Q: What is the target, and where does the binder sit?

A: It is a bacterial glyoxalase, and the antibody Fv is modelled against a mostly helical patch of its surface. All structures and binding effects here are computed, not measured.

Q: Here are the sequences, each chain numbered sequentially rather than by an antibody scheme.

Target: MSYDMMVFDPAVAPRDAAAFLEWYDAQTEWSEKHEYDDPAVSVPALQAWFAAIVEHFPPMNGPLADDEDDRPEVTDYSVGQHVIYASFADSVAENAHGLVQVLANAHQVGFFDASGDGAIVFPDGTVVVPE

Starting design: VH: EVQLVQSGAEVKKPGESLKISCKGSGYTFTDYAMGWVRQMPGKGLEWMGDILPVISRSYYSEKFKVQVTISADKSISTAYLQWSSLKASDTAMYYCARIPLTQGFAIDYWGQGTLVTVSS VL: DIVMTQTPLSLSVTPGQPASISCRSSQSLESNYGIISLHWYLQKPGQSPQLLIYEVSNRYEGVPDRFSGSGSGTDFTLKISRVEAEDVGVYYCMQRRRGKRTFGQGTKVEIK

The two are predicted to dock like this:
């Protein structure tokens, strides 16, 4: 089982709940023309967020991955231009949930609690919860 | 205003235990990391380790990882540096250090320091 | 561990003259993201250290513009365009890479 969370580019994400969910569905179709394993494709704020989180939850794939690392902190990231989707092991999900949000606020990116209550948090403090 | 207030000077004997503290105020404690830095008399700065309170995880310099314990109590915004058995060579000034999770993880605020004297 | 070597270890400067401090790392500080976590601190006599420059060249808030940082790879420099009496103290570079921090040995700056 995994606990999934996403950080996102607040400049392009819709602030309306229904529109956000449609945008989220489109983003998670993974249709950009690149491998989804390298933060170089992401906007600068997401690159900075990724650089910080991987010190604690190393990536499973891509240029920073260590193929011999089997710790539960090793995390499956899907890295797009405007979103980074992360699937955390259940055993580390509580720590991940705290750190993802703290880093999202520090790096001024959006947070979406995909496996949780569905809260959508923008860096200006706006919180949207879909009905 | 950001303040890091450390516990007072200590005079100890070899073999004794010690726990010194650093209380952060004027900011959200769990939004930052906290480091500890040693300065021996007349010497330079040495990094000992960092704690990330949001996940209660400590990271140590290889030199210090078996000598000290770094911890935090989020409920009172306080970080700690602890020895189980002091040595005379532990005589030094110890600084706590606030670390934003941006800006290359630079240290942006320092405590006033805690002087620890260990004499045989 | 990455070793940071500062030169000179001591510097005596006439007021109003420039000063330059070098910091060299035993390994490249270039990250895969192009970020260089190399920072400069000043410890004035009897005081705690204070941040001057973060990420090679960014002045921290309140730091006068006579301080500037530059460098890449393994070689980094702090410059003071006109040294003032209040700039006296020990200057340290510090690197952070892979969660580990290392300070240089320090450069003492004095007014002559």
């Amino acid at each position: 089982m995994s606990y999934d969370m996403m950080v996102f580019d607040p400049a392009v994400a819709p602030r309306d709940a229904a529109a956000f969910l449609e945008w989220y569905d489109a983003q998670t179709e993974w249709s950009e023309k690149h491998e989804y394993d390298d933060p170089a494709v992401s906007v600068p704020a997401l690159q900075a967020w990724f650089a910080a989180i991987v010190e604690h939850f190393p990536p499973m794939n891509g240029p920073l991955a260590d193929d011999e690392d089997d710790r539960p902190e090793v995390t499956d990231y899907s890295v797009g231009q405007h979103v980074i989707y992360a699937s955390f092991a259940d055993s580390v999900a509580e720590n991940a949930h705290g750190l993802v949000q703290v880093l999202a606020n520090a790096h001024q990116v959006g947070f979406f609690d995909a496996s949780g209550d569905g809260a959508i948090v923008f860096p200006d403090g706006t919180v949207v919860v879909p009905e | 205003e950001v303040q890091l207030v450390q516990s007072g000077a200590e005079v100890k004997k070899p073999g004794e235990s010690l726990k010194i503290s650093c209380k952060g105020s004027g900011y959200t404690f769990t939004d930052y990391a906290m480091g500890w830095v040693r300065q021996m008399p007349g010497k330079g700065l040495e990094w000992m380790g960092d704690i990330l309170p949001v996940i209660s995880r400590s990271y140590y310099s290889e030199k210090f990882k078996v000598q000290v314990t770094i911890s935090a109590d989020k409920s009172i915004s306080t970080a700690y540096l602890q020895w189980s058995s002091l040595k005379a060579s532990d005589t030094a000034m110890y600084y706590c250090a606030r670390i934003p999770l941006t800006q290359g993880f630079a240290i942006d605020y320092w405590g006033q320091g805690t002087l620890v004297t260990v004499s045989s | 561990d990455i070793v940071m070597t500062q030169t000179p270890l001591s510097l005596s400067v006439t007021p109003g003259q420039p000063a330059s401090i070098s910091c060299r790392s035993s390994q490249s500080l270039e990250s895969n993201y192009g970020i260089i976590s190399l920072h400069w601190y000043l410890q004035k006599p009897g005081q705690s250290p204070q941040l001057l420059i973060y990420e090679v060249s960014n002045r921290y808030e309140g730091v006068p513009d006579r301080f500037s940082g530059s460098g890449s790879g393994t070689d980094f420099t702090l410059k003071i365009s006109r040294v003032e009496a209040e700039d006296v103290g020990v200057y340290y570079c510090m690197q952070r890479r892979r969660g580990k921090r290392t300070f240089g040995q320090g450069t003492k700056v004095e007014i002559k």

For binding, is VH phenylalanine 105 to tyrosine an improvement or a regression?

A: A predicted improvement, so this variant becomes the working design. In CDR-H3, Phe105 rests against the target's Ala52, whereas tyrosine only grazes Ala52, Glu55, His56 and Leu103. Its hydroxyl may suit these partly polar surroundings, though no firm contact explains the gain.

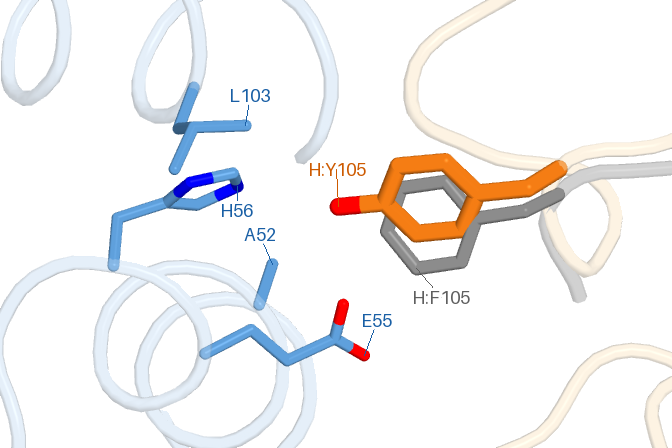
VH phenylalanine 105 (gray) to tyrosine (orange), with target Ala52, Glu55, His56 and Leu103 in blue. Throughout, dashed lines are the polar contacts of just the one model drawn; the text counts only contacts that most of the models share.

Q: Would you expect VL glycine 99 to threonine to help engage the target?

A: Yes, it is predicted to help, and it is kept. Glycine in CDR-L3 hardly reaches target Glu55, while threonine supplies a side chain to lie against it and may also stiffen the loop. Elsewhere, VH Ile55 gains contact with target His56.

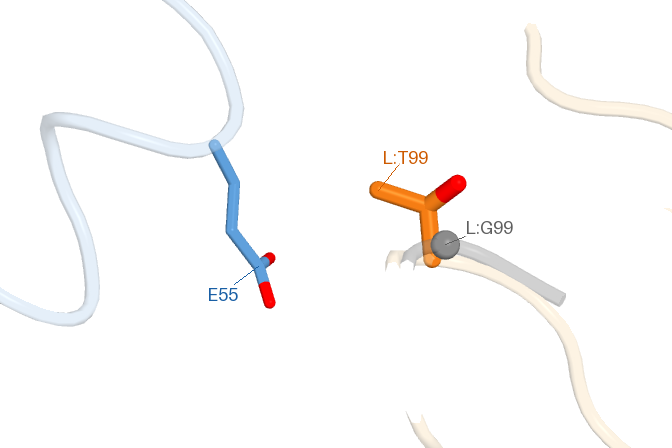
VL glycine 99 to threonine, with target Glu55.

Q: Does VH valine 54 to isoleucine damage the interface?

A: No, predicted binding holds, but with no gain valine stays. Both residues sit in CDR-H2 against the target's Gly98, Leu99 and Val102, a nonpolar patch that seems to accept the extra carbon without rewarding it.

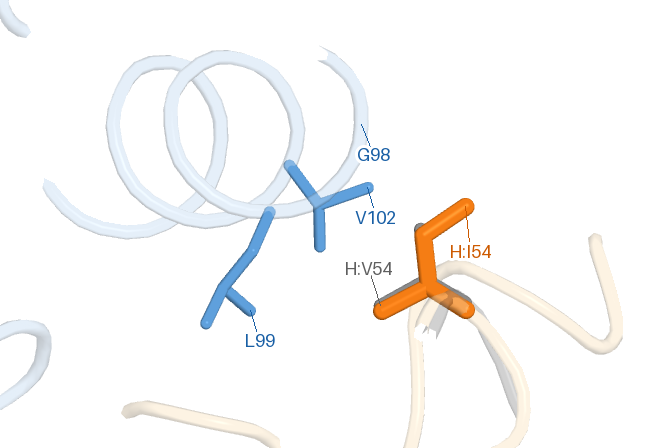
VH valine 54 to isoleucine, with target Gly98, Leu99 and Val102.

Q: Is VL arginine 98 to lysine a step forward or back?

A: Forward, by prediction, and lysine joins the working design. Either side chain places a positive charge in CDR-L3 and only brushes target Glu55, so the contacts leave the benefit unexplained.

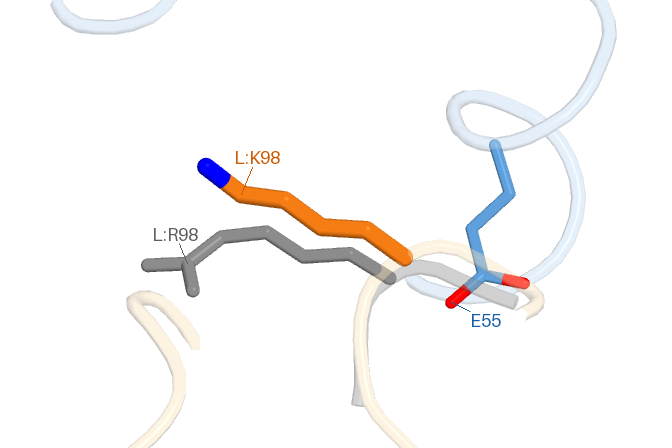
VL arginine 98 to lysine, with target Glu55.

Q: Should VH tyrosine 105 to valine help the binder?

A: No, it is expected to hinder binding, so tyrosine remains. Tyrosine lightly touches the target's Ala52 and Glu55, while valine makes no lasting target contact. The shorter side chain probably leaves empty space that the ring fills.

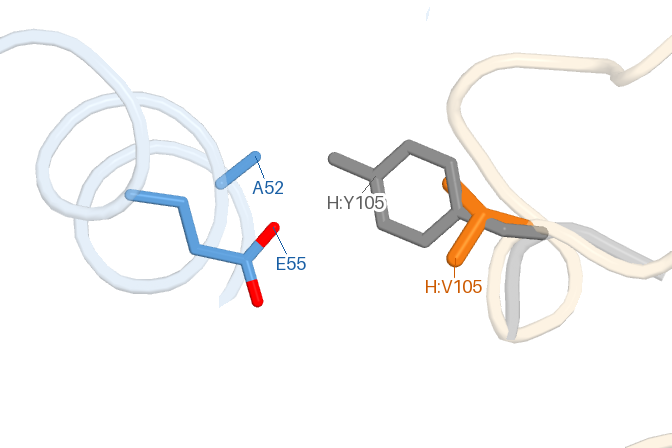
VH tyrosine 105 to valine, with target Ala52 and Glu55.

Q: Can you tell whether VL arginine 96 to lysine harms the interface?

A: Yes, predicted binding suffers, and arginine is retained. Both form a salt bridge from CDR-L3 to target Glu55, so charge alone does not separate them. Arginine's flat guanidinium group may offer the carboxylate better hydrogen-bond geometry.

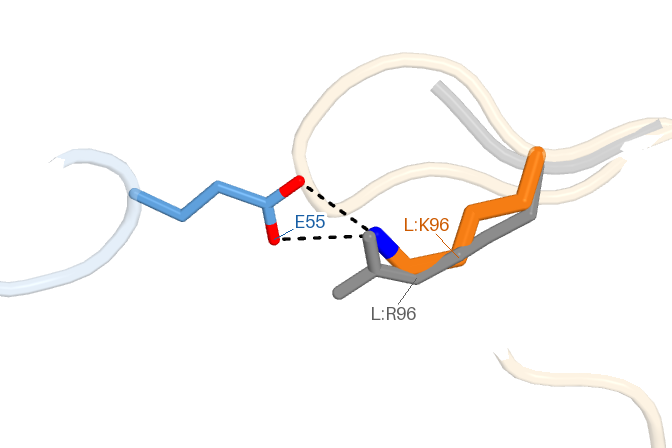
VL arginine 96 to lysine, with target Glu55.

Q: Is VH leucine 52 to threonine an improvement or a regression over the working design?

A: A large predicted regression, so it is dropped. Leucine in CDR-H2 presses against target His56, whereas threonine merely skims His56 and Leu99. A smaller, more polar side chain probably covers that surface poorly.

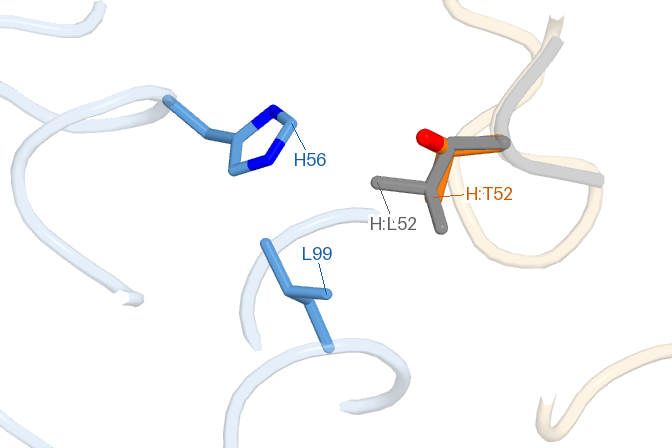
VH leucine 52 to threonine, with target His56 and Leu99.

Q: Would VL threonine 99 to asparagine aid engagement?

A: No, modelled engagement weakens, and threonine stays. Asparagine trades packing against target Glu55 for a hydrogen bond to that residue's backbone. The new bond may not repay the cost of taking a polar amide out of water.

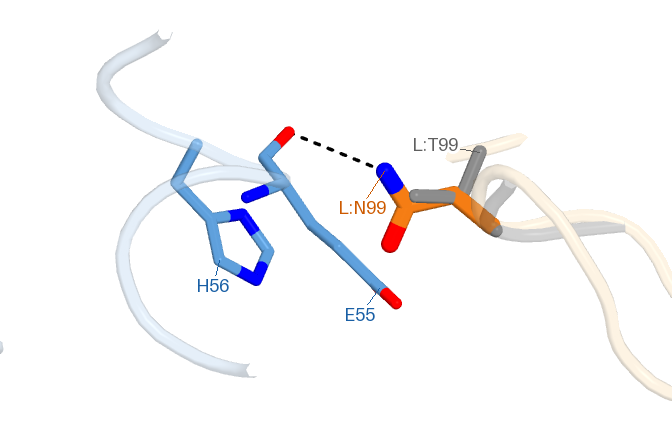
VL threonine 99 to asparagine, with target Glu55 and His56.

Q: Does VH isoleucine 55 to tyrosine hurt the interface?

A: Yes, computed binding suffers badly, so isoleucine is kept. From CDR-H2, it nestles against the target's His56, Asn95 and Leu99. Tyrosine retains the last two but meets Phe57 instead of His56, suggesting that the long ring cannot occupy the same niche.

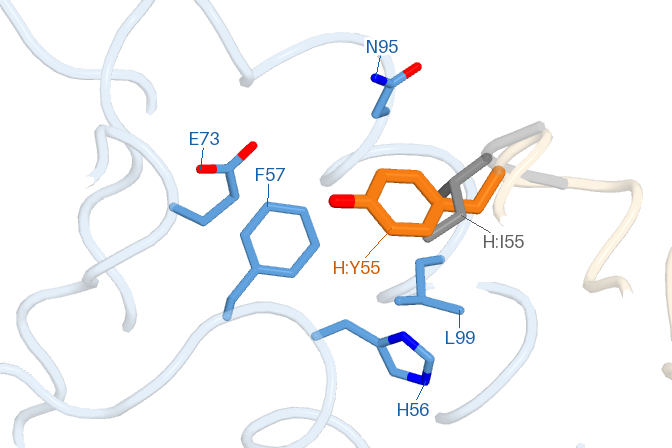
VH isoleucine 55 to tyrosine, with target His56, Phe57, Glu73, Asn95 and Leu99.

Q: Is VL threonine 99 to valine better or worse for binding?

A: Neither; it is predicted to perform on par, leaving threonine in place. Valine touches target Glu55 more lightly than threonine does. Since both fare better than glycine or asparagine, their compact, beta-branched shape may matter more than the hydroxyl or close contact.

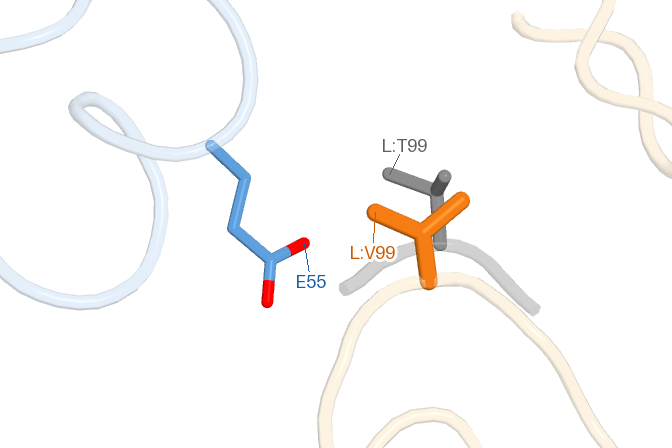
VL threonine 99 to valine, with target Glu55.

Q: Would you expect VH leucine 52 to phenylalanine to help?

A: Yes, predicted binding improves, and the working design takes it. Both residues lie against target His56, but an aromatic ring may cover the histidine better, consistent with small threonine doing poorly. The gain comes even though VL Asn32 loses its packing with target Leu64, and VL Tyr33 with target Phe50.

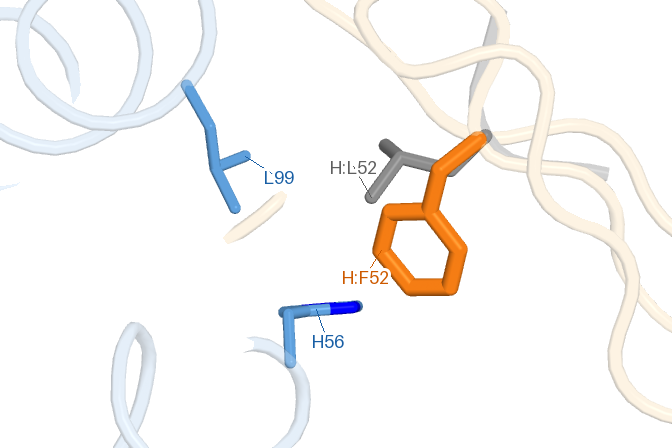
VH leucine 52 to phenylalanine, with target His56 and Leu99.

Q: Is VH tyrosine 32 to histidine damaging?

A: Yes, binding is expected to suffer, so tyrosine remains. Neither residue in CDR-H1 holds a steady target contact. Elsewhere, VH Leu101 gains packing with target Val102, and VH Tyr105 settles against target Ala52 and hydrogen-bonds to its backbone. Those additions do not explain the decline; Tyr32 might support the binder's own loops.

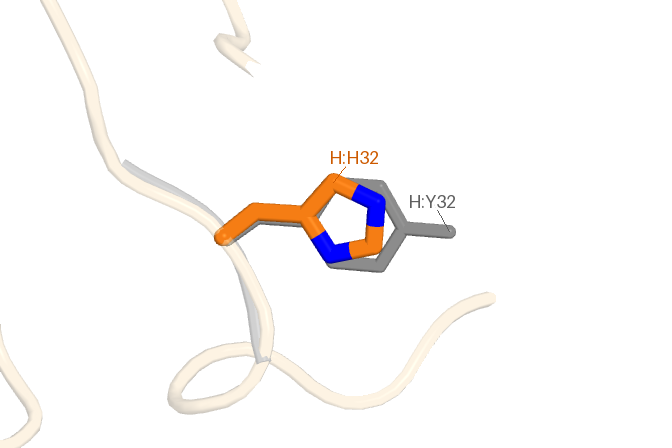
VH tyrosine 32 to histidine, with no target residue near enough to draw.

Q: With VH Phe52 present, is VL arginine 96 to lysine an improvement or a regression?

A: Again a predicted regression, and arginine stays. The salt bridge to target Glu55 persists, while VH Tyr105 gains packing with target Ala52 and Glu55 and a hydrogen bond to the Ala52 backbone. The same result in both settings suggests that arginine's shape or reach matters.

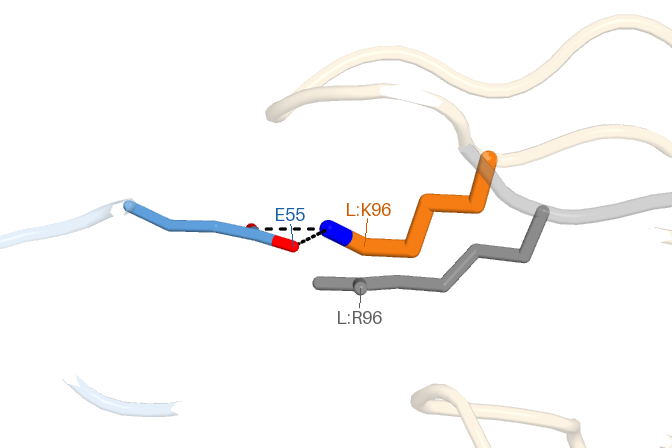
VL arginine 96 to lysine, beside target Glu55.

Q: Should VH valine 54 to methionine help engage the target?

A: No, it is predicted to hinder engagement and is set aside. Both contact the target's Gly98, Leu99 and Val102, so the partners offer no explanation. Because isoleucine is tolerated, this position may prefer a rigid, branched side chain to a long, flexible one.

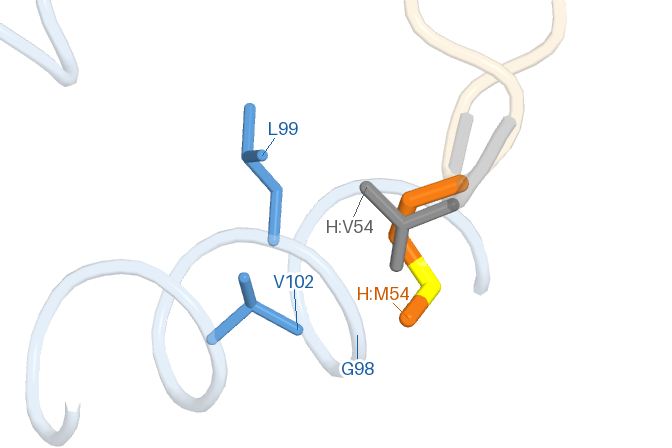
VH valine 54 to methionine, with target Gly98, Leu99 and Val102.

Q: Can you tell whether VH tyrosine 59 to arginine damages the interface?

A: Yes, predicted binding falls sharply, and tyrosine is retained. In CDR-H2, it both leans on target His56 and hydrogen-bonds to it. Arginine gives that up for a salt bridge to target Glu55, which already pairs with VL Arg96 and may gain little from another partner.

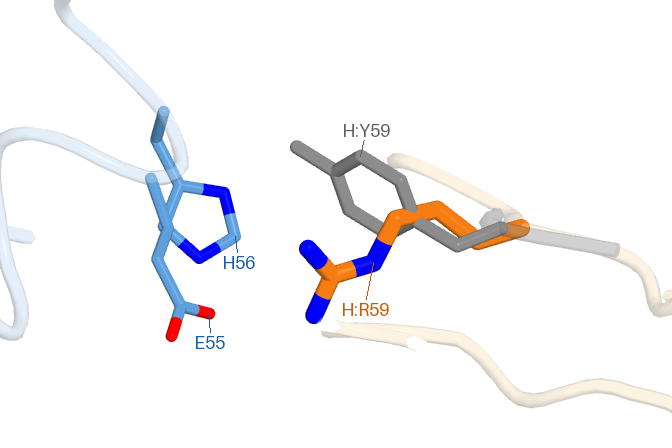
VH tyrosine 59 to arginine, with target Glu55 and His56.

Q: Which design comes out best overall?

A: The one with four replacements: VH leucine 52 to phenylalanine, VH phenylalanine 105 to tyrosine, VL arginine 98 to lysine and VL glycine 99 to threonine. It is predicted to bind far better than the start, and its interface is modelled with confidence.

Final design: VH: EVQLVQSGAEVKKPGESLKISCKGSGYTFTDYAMGWVRQMPGKGLEWMGDIFPVISRSYYSEKFKVQVTISADKSISTAYLQWSSLKASDTAMYYCARIPLTQGYAIDYWGQGTLVTVSS VL: DIVMTQTPLSLSVTPGQPASISCRSSQSLESNYGIISLHWYLQKPGQSPQLLIYEVSNRYEGVPDRFSGSGSGTDFTLKISRVEAEDVGVYYCMQRRKTKRTFGQGTKVEIK

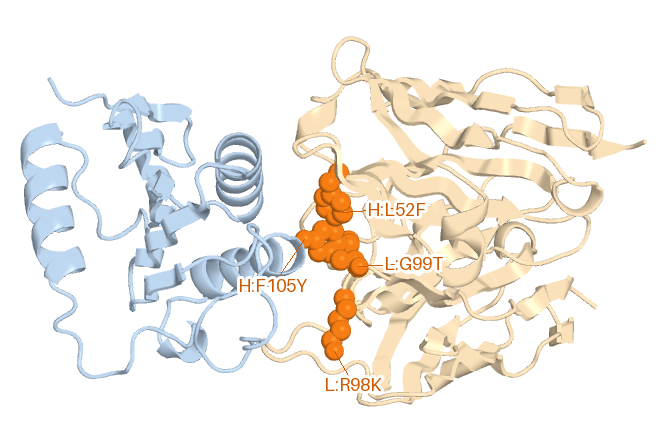
The final complex, with the target pale blue, the binder pale orange and the replaced side chains as orange spheres.

Q: What does this target want from a binder?

A: The predictions favor surrounding target His56 with VH side chains: a large hydrophobic one at 52, best as phenylalanine, an isoleucine at 55 and a hydrogen-bonding tyrosine at 59. The steepest losses come from replacements at these positions. Nearby, valine or isoleucine at VH 54 suits the nonpolar patch around target Leu99.

Around target Glu55, they favor a salt-bridging arginine at VL 96, lysine at VL 98 and threonine or valine at VL 99. Tyrosine is preferred at VH 32 and 105 despite little or no direct contact. The remaining modelled contacts are never varied: VH Arg57 pairs with target Glu73, VH Leu101 and Thr102 meet target Leu103 and Ala106, and VL Tyr33 covers target Pro39, Ala51 and Leu64.

The predictions argue against small residues at VH 52 or 105, a flexible chain at VH 54, a bulky ring at VH 55, histidine at VH 32 and lysine at VL 96. They also discourage trading established packing for a new polar bond at VH 59 or VL 99.